Client: The target is a thioredoxin family protein from Bacillaceae, with this sequence: MEPLLVHSLDELETFLASHETKAIYISQENCSVCHALWPQVHPLFEQASIPLAKVDATQVKEIAGKFLVFTVPTIIVLKGDREEIRESRFIQVAKLAEDLRRLSK

The starting minibinder is: SLKEDLRELKEAIRDYEREHPGDSSGKKTRALREFIKEMEDPDEDDEEFYQQVRFIRDNINPDKILPSLDDRIRKVFRRIFKRLLRKLKELQ

The predicted pose of the binder on its target:
């Protein structure tokens, strides 16, 4: 499943409401680490069949307050309203892959 | 100092968790614990630290986010927020 690029709070809320298990990747335009990490992360969610939204905090200004995000990049995996996984800044891709496998079981 | 404020925030979080042991979701305190960890780890260069501080400046409104936090946590966080903004101005 290809990632959704989210440009507004409306799009984000529609995405969150449309899926029971889903993930958001919070980034911003001037974050080199975010852009370098993205191609390592999104295939993991495609392989796990978990819908993923990429959210630019510069465009969706409410995101940081909504999810208590203090840094980028941040990945949050949700089941319903419950946060199952939260990783920030120095995201370990191998650990994330293992956590996603555990969550799918 | 920032170190002392972060220590105080950790203690406020521990006190909150002790008082609310049934709140296993802990979403607010989990996010704050990650924040503390990132601010206490000086392995990154100063530019990455100030990039994070700029993100906080631009995306966090302490008056809007803080009503959802415990009073003790909110007070310490607001003090840390002010200190981070001062550090950013000193760089400029």
């Amino acid at each position: 499943m290809e990632p959704l690029l989210v440009h507004s709070l409306d799009e984000l809320e529609t995405f969150l409401a449309s899926h029971e298990t889903k993930a958001i990747y919070i980034s911003q335009e001037n974050c080199s680490v975010c852009h370098a990490l993205w191609p390592q992360v999104h295939p993991l969610f495609e392989q796990a069949s978990i819908p993923l939204a990429k959210v630019d905090a510069t465009q969706v200004k409410e995101i940081a307050g909504k999810f208590l995000v203090f840094t980028v990049p941040t990945i949050i995996v949700l089941k319903g309203d419950r946060e199952e996984i939260r990783e920030s800044r120095f995201i370990q891709v191998a650990k994330l892959a293992e956590d996603l496998r555990r969550l799918s079981k | 100092s920032l170190k002392e404020d972060l220590r105080e925030l950790k203690e406020a979080i521990r006190d909150y968790e002790r008082e609310h042991p049934g709140d296993s979701s802990g979403k607010k305190t989990r996010a704050l614990r990650e924040f503390i960890k990132e601010m206490e780890d000086p392995d990154e260069d100063d530019e990455e630290f100030y990039q994070q501080v700029r993100f906080i400046r631009d995306n966090i409104n302490p008056d809007k986010i803080l009503p959802s936090l415990d009073d003790r946590i909110r007070k310490v966080f607001r003090r840390i927020f002010k200190r981070l903004l001062r550090k950013l101005k000193e760089l400029q």

Consultant: Every structure and binding effect discussed here is computed, not measured.

Client: Is binding enhanced by Gln52→Ile, in the binder's third helix?

Consultant: No, predicted binding is essentially unaltered, so the starting design remains the incumbent. Gln52 touches the target's Thr71 and hydrogen-bonds to its Arg89. Isoleucine rests against both without that bond, which suggests the bond is dispensable.

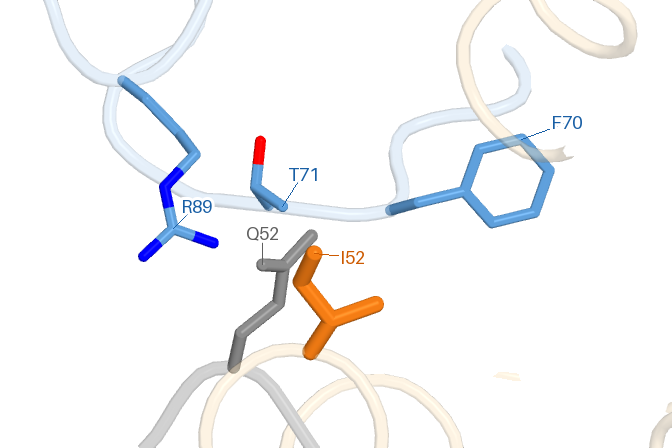
Gln52→Ile beside target Thr71 and Arg89, with the old side chain gray, the new one orange and target residues blue. Dashes in these pictures mark polar contacts in a single prediction; the text counts only contacts that most of the models share.

Client: Does Phe77→Met, in the fifth helix, sacrifice binding strength?

Consultant: No, predicted strength improves, and this becomes the incumbent. Both side chains meet Phe70 in a target loop, but flexible methionine may fit around that ring better. The binder's Arg30 and Glu34 also gain contact with target Arg86, though Glu34 nears the like-charged target Glu87.

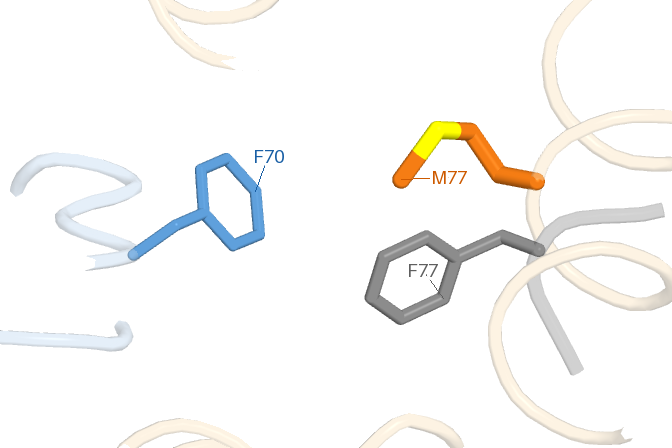
Phe77→Met beside target Phe70.

Client: Does Met77→Thr reduce affinity?

Consultant: Yes, modelled affinity decreases, so methionine stays. Threonine, shorter and more polar, apparently cannot reach the target's Phe70 and makes no lasting contact. The binder's Glu34 also loses its contacts with target Arg86 and Ser88.

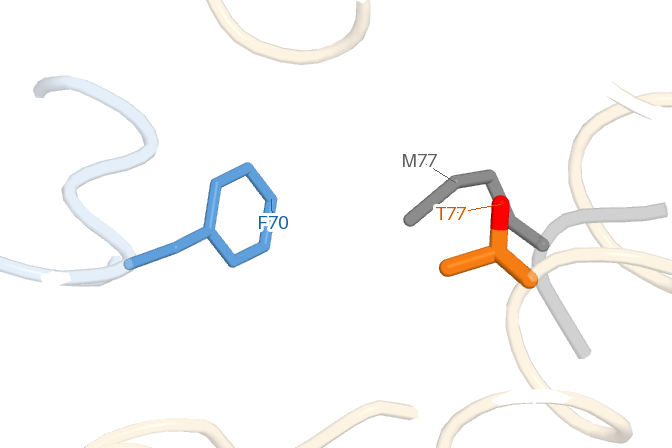
Met77→Thr with target Phe70.

Client: Is binding enhanced by Ile65→Val, in the fourth helix?

Consultant: No, computed binding is about the same, and isoleucine stays. It lies against the target's Gly65 and Leu68, which the smaller valine only grazes, so those contacts probably contribute little.

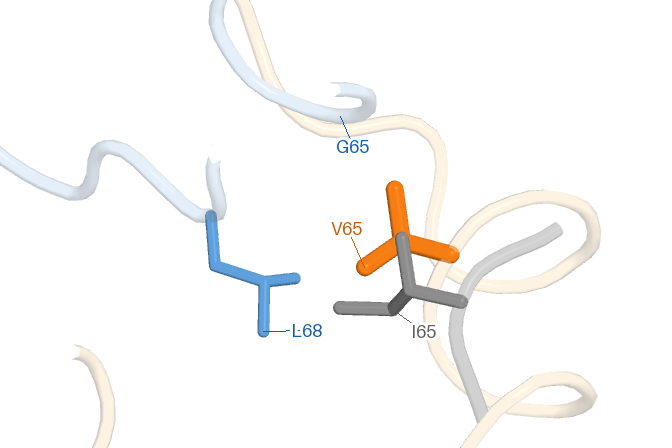
Ile65→Val near target Gly65 and Leu68.

Client: Does Lys27→Arg/Lys28→Arg/Arg30→Lys, in the second helix, sacrifice strength?

Consultant: Yes, the predicted strength falls, and the incumbent stands. These positions keep their charges and their respective target partners, Glu83, Leu68 and Arg86, and even add hydrogen bonds to the backbone of Asp81 and Glu83. However, the binder's Glu34, Glu38 and Ile56 lose contacts with target Ser88, Thr71 and Phe70, which may outweigh the gains.

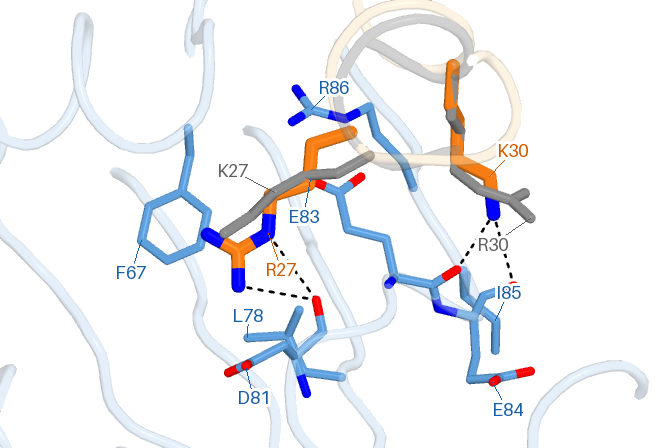
Lys27→Arg and Arg30→Lys near target Asp81, Glu83 and Arg86.

Client: Does Phe35→Ala, in the same helix, reduce affinity?

Consultant: Yes, expected affinity drops sharply, so phenylalanine stays. Alanine still touches the target's Phe70, but a methyl group presumably covers far less of it than a ring does. The binder's Arg30 and Ala31 also lose touch with target Arg86.

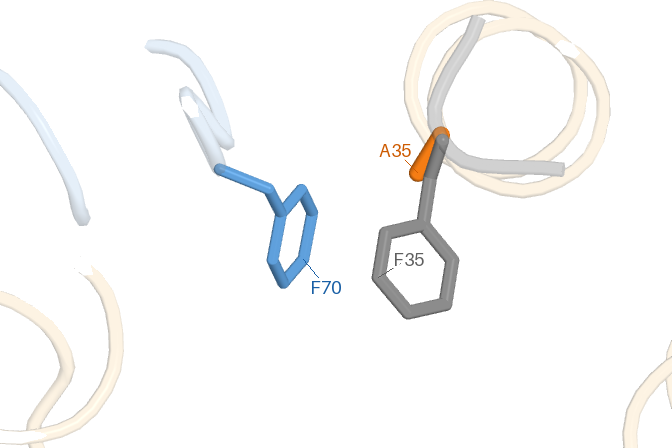
Phe35→Ala beside target Phe70.

Client: Is binding enhanced by Glu38→Trp, further along that helix?

Consultant: No, modelled binding is diminished, and the substitution is dropped. Glu38 touches the target's Thr71 and Arg89, hydrogen-bonding to Ser88 and, through backbone, to Arg89. Tryptophan keeps the contact with Thr71 and Arg89 but neither bond. Its bulk may also shift the binder, whose Phe55 leaves target Ala64.

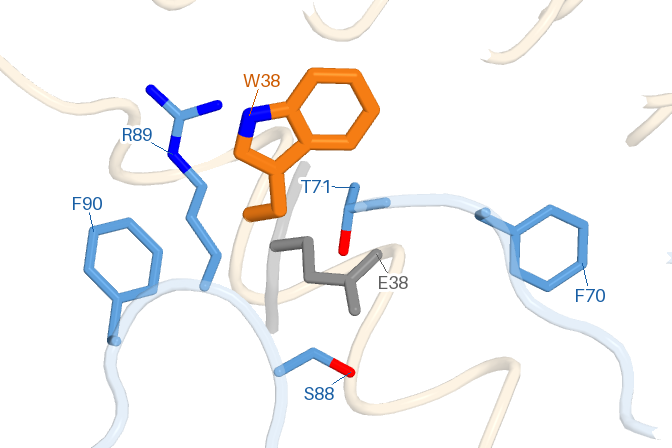
Glu38→Trp among target Thr71, Ser88 and Arg89.

Client: Does Gln52→Trp sacrifice strength?

Consultant: Yes, a great deal is predicted to be lost, and glutamine stays. In the incumbent it touches the target's Thr71 and hydrogen-bonds to the backbone of Phe70. With tryptophan, the binder cannot be placed reliably. Since isoleucine is tolerated here, excess size is the likely problem.

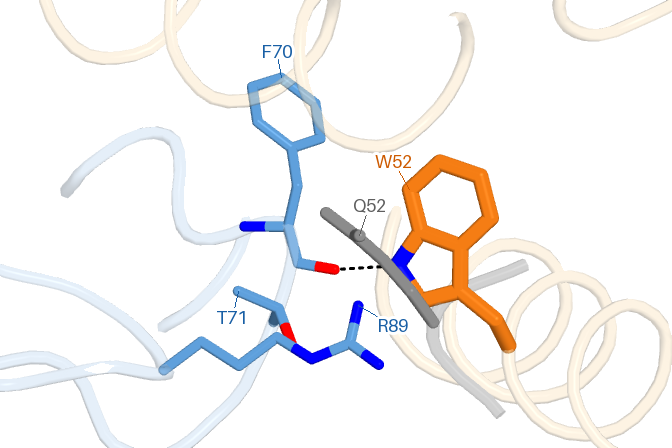
Gln52→Trp near target Phe70, Thr71 and Arg89.

Client: Does Phe55→Leu/Ile65→Thr/Phe81→Met, across the third to fifth helices, reduce affinity?

Consultant: Yes, computed affinity falls steeply, with no dependable bound arrangement, so the incumbent holds. Phe55 normally nestles among the target's Gln28, Ala57, Ala64 and Val69 through Val72, while Ile65 meets Gly65 and Leu68, and Phe81 meets Phe70. Thinning so much hydrophobic contact could explain it, but no single substitution can be blamed.

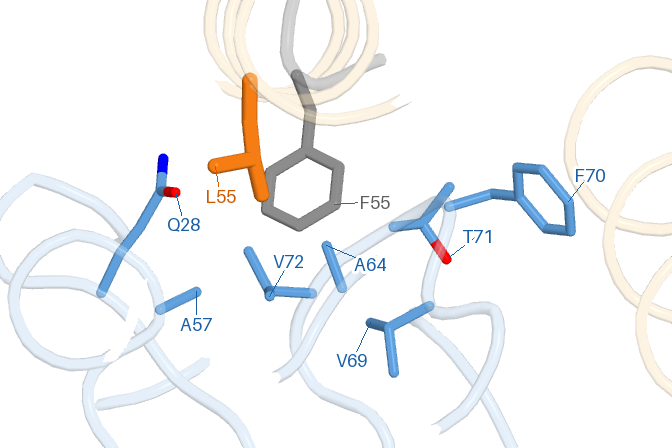
Phe55→Leu among target Gln28, Ala57, Ala64 and Val69 through Val72.

Client: Is binding enhanced by Phe35→Tyr?

Consultant: No, it is essentially unaltered in the prediction, so phenylalanine is kept. Tyrosine still lies against the target's Phe70, although hydrogen bonds elsewhere to target Ser88 and Phe70 disappear. Set beside the alanine result, this suggests the ring is what matters.

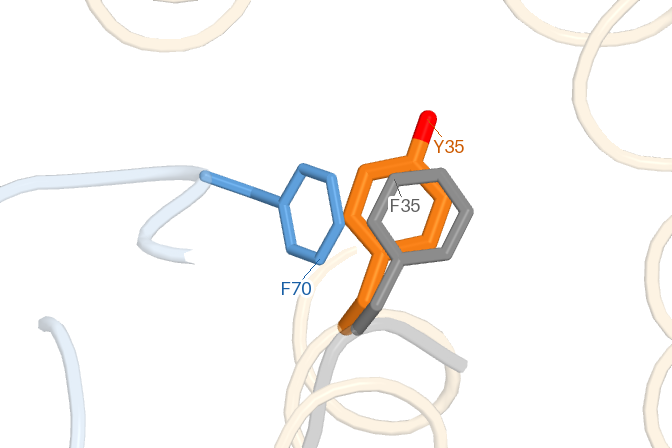
Phe35→Tyr beside target Phe70.

Client: Does Arg30→Gln/Glu34→Phe/Asp41→Pro, in the second helix and following loop, sacrifice strength?

Consultant: Yes, modelled strength declines, and none is retained. Position 30 gives up the target's Arg86 and only brushes Glu83. Phe34 keeps Arg86 and escapes the like charge of Glu87, but cannot hydrogen-bond to Ser88. Pro41 loses aspartate's faint contact with target Arg89 and Phe90. Together, the losses seem to outweigh the charge relief.

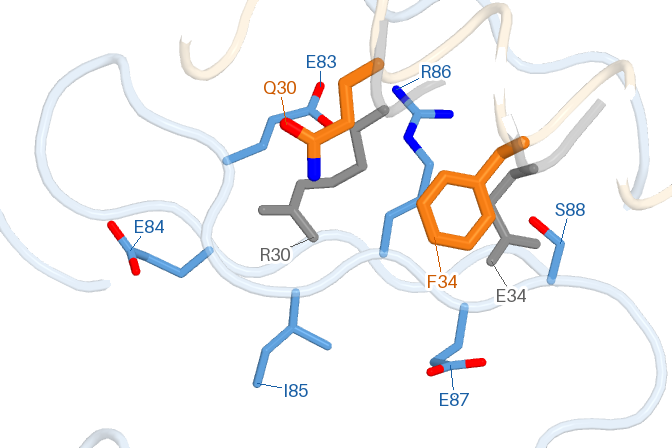
Arg30→Gln and Glu34→Phe near target Glu83, Arg86, Glu87 and Ser88.

Client: Does Ala31→Tyr, in the second helix, reduce affinity?

Consultant: Yes, predicted affinity decreases greatly, so alanine stays. It sits against the target's Leu68 and Arg86, probably leaving no room for a ring. The variant has no trustworthy docked position.

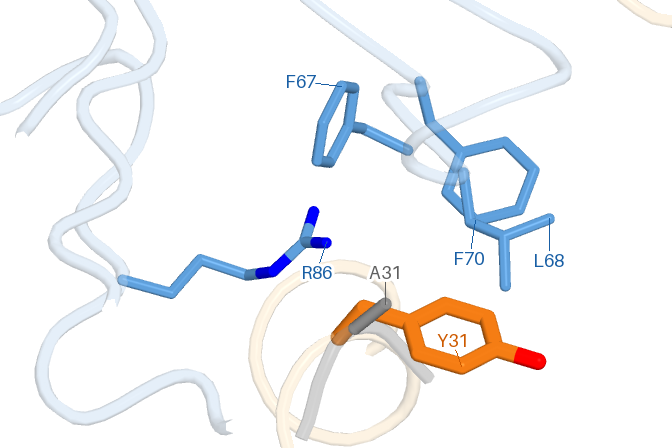
Ala31→Tyr near target Leu68 and Arg86.

Client: Is binding enhanced by Lys27→Glu/Ala31→Glu/Phe35→Tyr?

Consultant: No, expected binding is severely diminished, the placement is uncertain, and the incumbent remains. Tyr35 is tolerated alone, so suspicion falls on the glutamates. One replaces a lysine beside the target's acidic Glu83, inviting repulsion, and the other may crowd target Leu68 and Arg86.

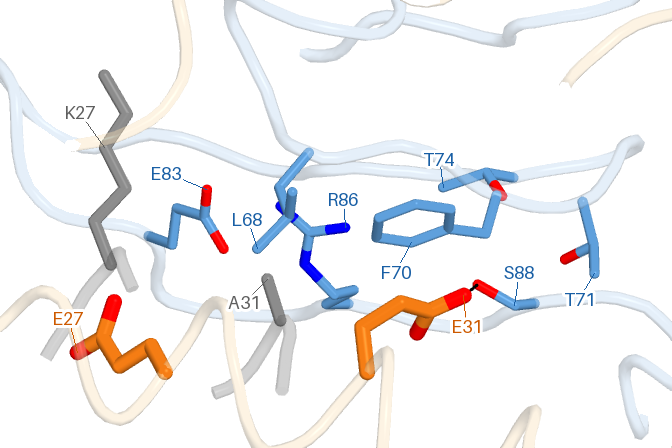
Lys27→Glu and Ala31→Glu near target Leu68, Glu83 and Arg86.

Client: Does Lys28→Thr/Ile56→Tyr/Ile65→Trp sacrifice strength?

Consultant: Yes, the computed loss is large, and all are discarded. Lys28 and Ile65 normally touch the target's Leu68, and Ile56, in the third helix, touches its Phe70. The new rings might overcrowd that loop, but without a credible complex the cause stays open.

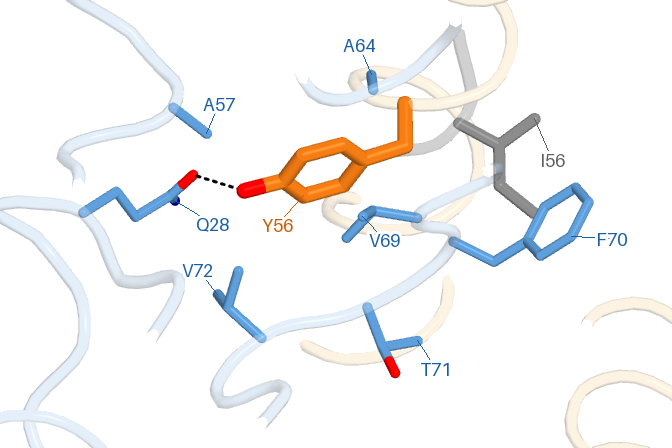
Ile56→Tyr near target Ala64, Val69, Phe70 and Thr71.

Client: Does Glu34→Val/Glu38→Thr/Glu44→Gln, in the second helix and following loop, reduce affinity?

Consultant: No, predicted affinity increases greatly, making this the new incumbent. Val34 rests on the target's Arg86 and Ser88, removing a negative charge beside Glu87. Thr38 fits against Thr71 and Ser88 without glutamate's hydrogen bonds. Gln44 trades a salt bridge with target Arg89 for contact with Phe90. The binder's Asp41 also gains Phe90, Gln51 hydrogen-bonds to Arg89, and Ile65 reaches Phe70. Neutral side chains seem to suit this region, though the credit belongs to the set.

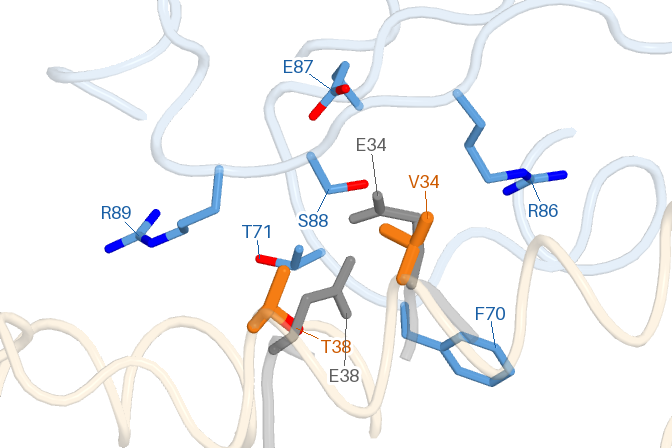
Glu34→Val and Glu38→Thr near target Thr71, Arg86, Glu87 and Ser88.

Client: Is binding enhanced by Lys27→Arg/Gln52→Ile/Ile60→Gln?

Consultant: No, modelled binding is much diminished, so the incumbent stands. Arg27 keeps a hydrogen bond to the backbone of target Asp81 but loses Glu83, while Ile52 retains Thr71 and Arg89. Gln60, in a binder loop, still touches target Ala64 and Phe70 and adds hydrogen bonds to the Ala64 and Val69 backbone. Polarity on that hydrophobic patch may be costly, but the effects cannot be separated.

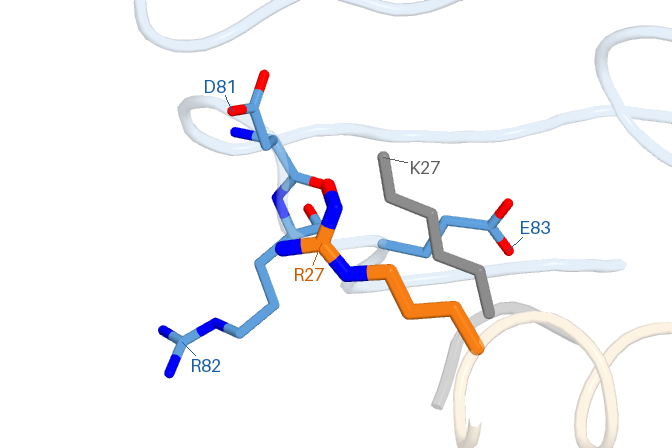
Lys27→Arg near target Asp81 and Glu83.

Client: Does Ala31→Lys sacrifice strength?

Consultant: Yes, predicted strength drops heavily, and alanine stays. Lysine keeps the target's Leu68 and Arg86 and forms a salt bridge with Glu83, but brings positive charge close to Arg86. The binder's Lys27 and Arg30 also lose contacts there. As with tyrosine, crowding seems likely.

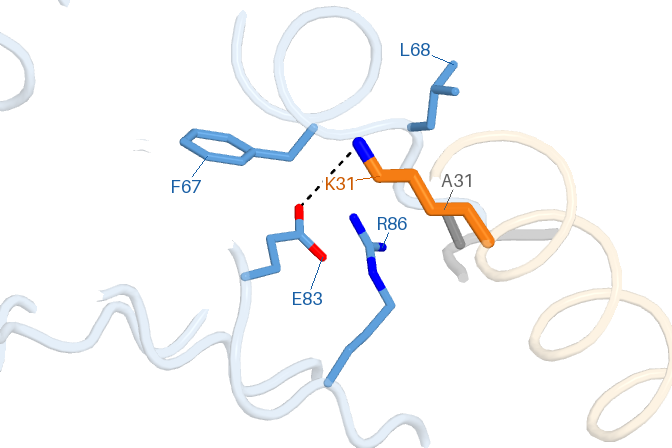
Ala31→Lys among target Leu68, Glu83 and Arg86.

Client: Does Phe35→Tyr/Glu48→Phe/Phe55→Leu reduce affinity?

Consultant: Yes, computed affinity decreases, and the incumbent is unchanged. Tyr35 adds the target's Thr71 to its Phe70 contact, and Phe48, in the third helix, moves from target Phe90 to Thr71 and Arg89. Leu55 keeps Gln28, Phe70 and Thr71 but loses Ala57, Ala64, Val69 and Val72. An underfilled pocket is a plausible cause, though not an isolated one.

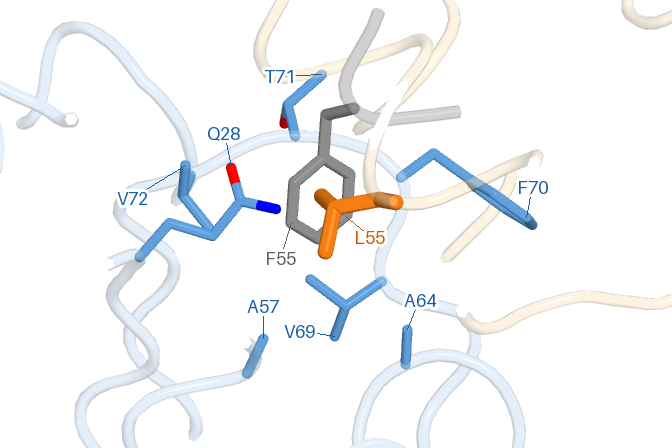
Phe55→Leu with target Gln28, Ala57, Ala64, Phe70 and Val72.

Client: Is binding enhanced by Val34→Glu?

Consultant: No, expected binding is diminished, so valine stays. Glutamate keeps the target's Arg86 and Ser88 and hydrogen-bonds to the Ser88 backbone, but again puts negative charge near Glu87, whose salt bridge with binder Lys37 disappears. This reversal suggests valine supplies part of the earlier gain.

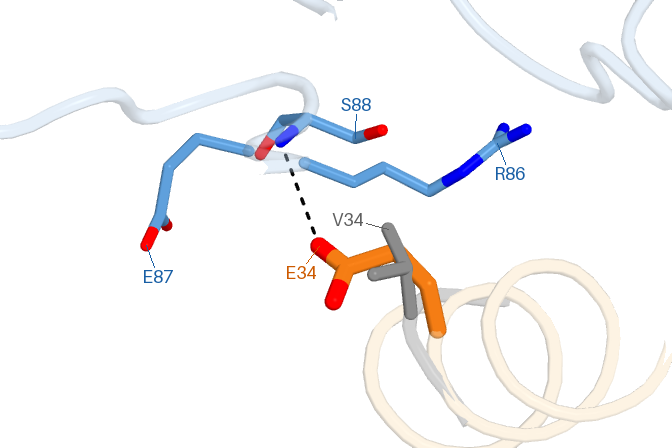
Val34→Glu beside target Arg86, Glu87 and Ser88.

Client: Which design is best overall?

Consultant: The one carrying Glu34→Val/Glu38→Thr/Glu44→Gln/Phe77→Met. It is predicted to bind far better than the start, with a confidently modelled interface: SLKEDLRELKEAIRDYEREHPGDSSGKKTRALRVFIKTMEDPDQDDEEFYQQVRFIRDNINPDKILPSLDDRIRKVMRRIFKRLLRKLKELQ

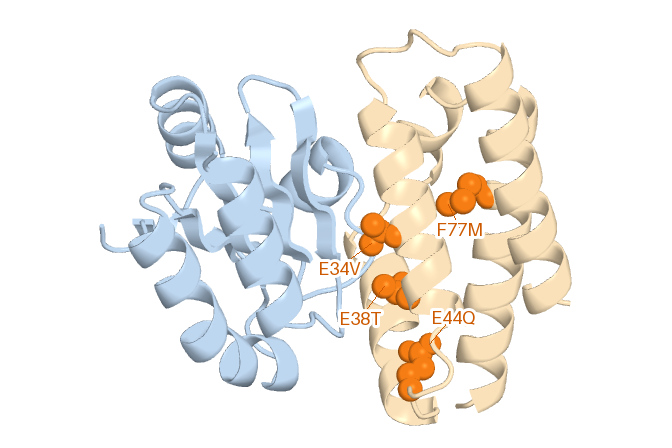
The whole final complex, with the target pale blue, the binder pale orange and side chains that differ from the start as orange spheres.

Client: What does this target want from a binder?

Consultant: The predictions favor a hydrophobic cradle for the target's Phe70, formed by binder Leu32, Phe35, Ile56, Ile60, Ile65, Met77 and Phe81. Position 35 does best with an aromatic ring and 77 with methionine, while Phe55 appears to fill the adjoining target pocket.

Along the target's Arg86 to Phe90, they favor neutral Val34, Thr38 and Gln44 together, with binder Lys37 pairing with target Glu87. Position 31 should stay small, and Lys27 and Arg30 are best left beside target Glu83.

The predictions argue against tryptophan at 38 or 52, bulk or charge at 31, short side chains at 35 or 77, and glutamate at 34. Extra hydrogen bonds or salt bridges do not appear to compensate for disturbed packing or neighboring like charges.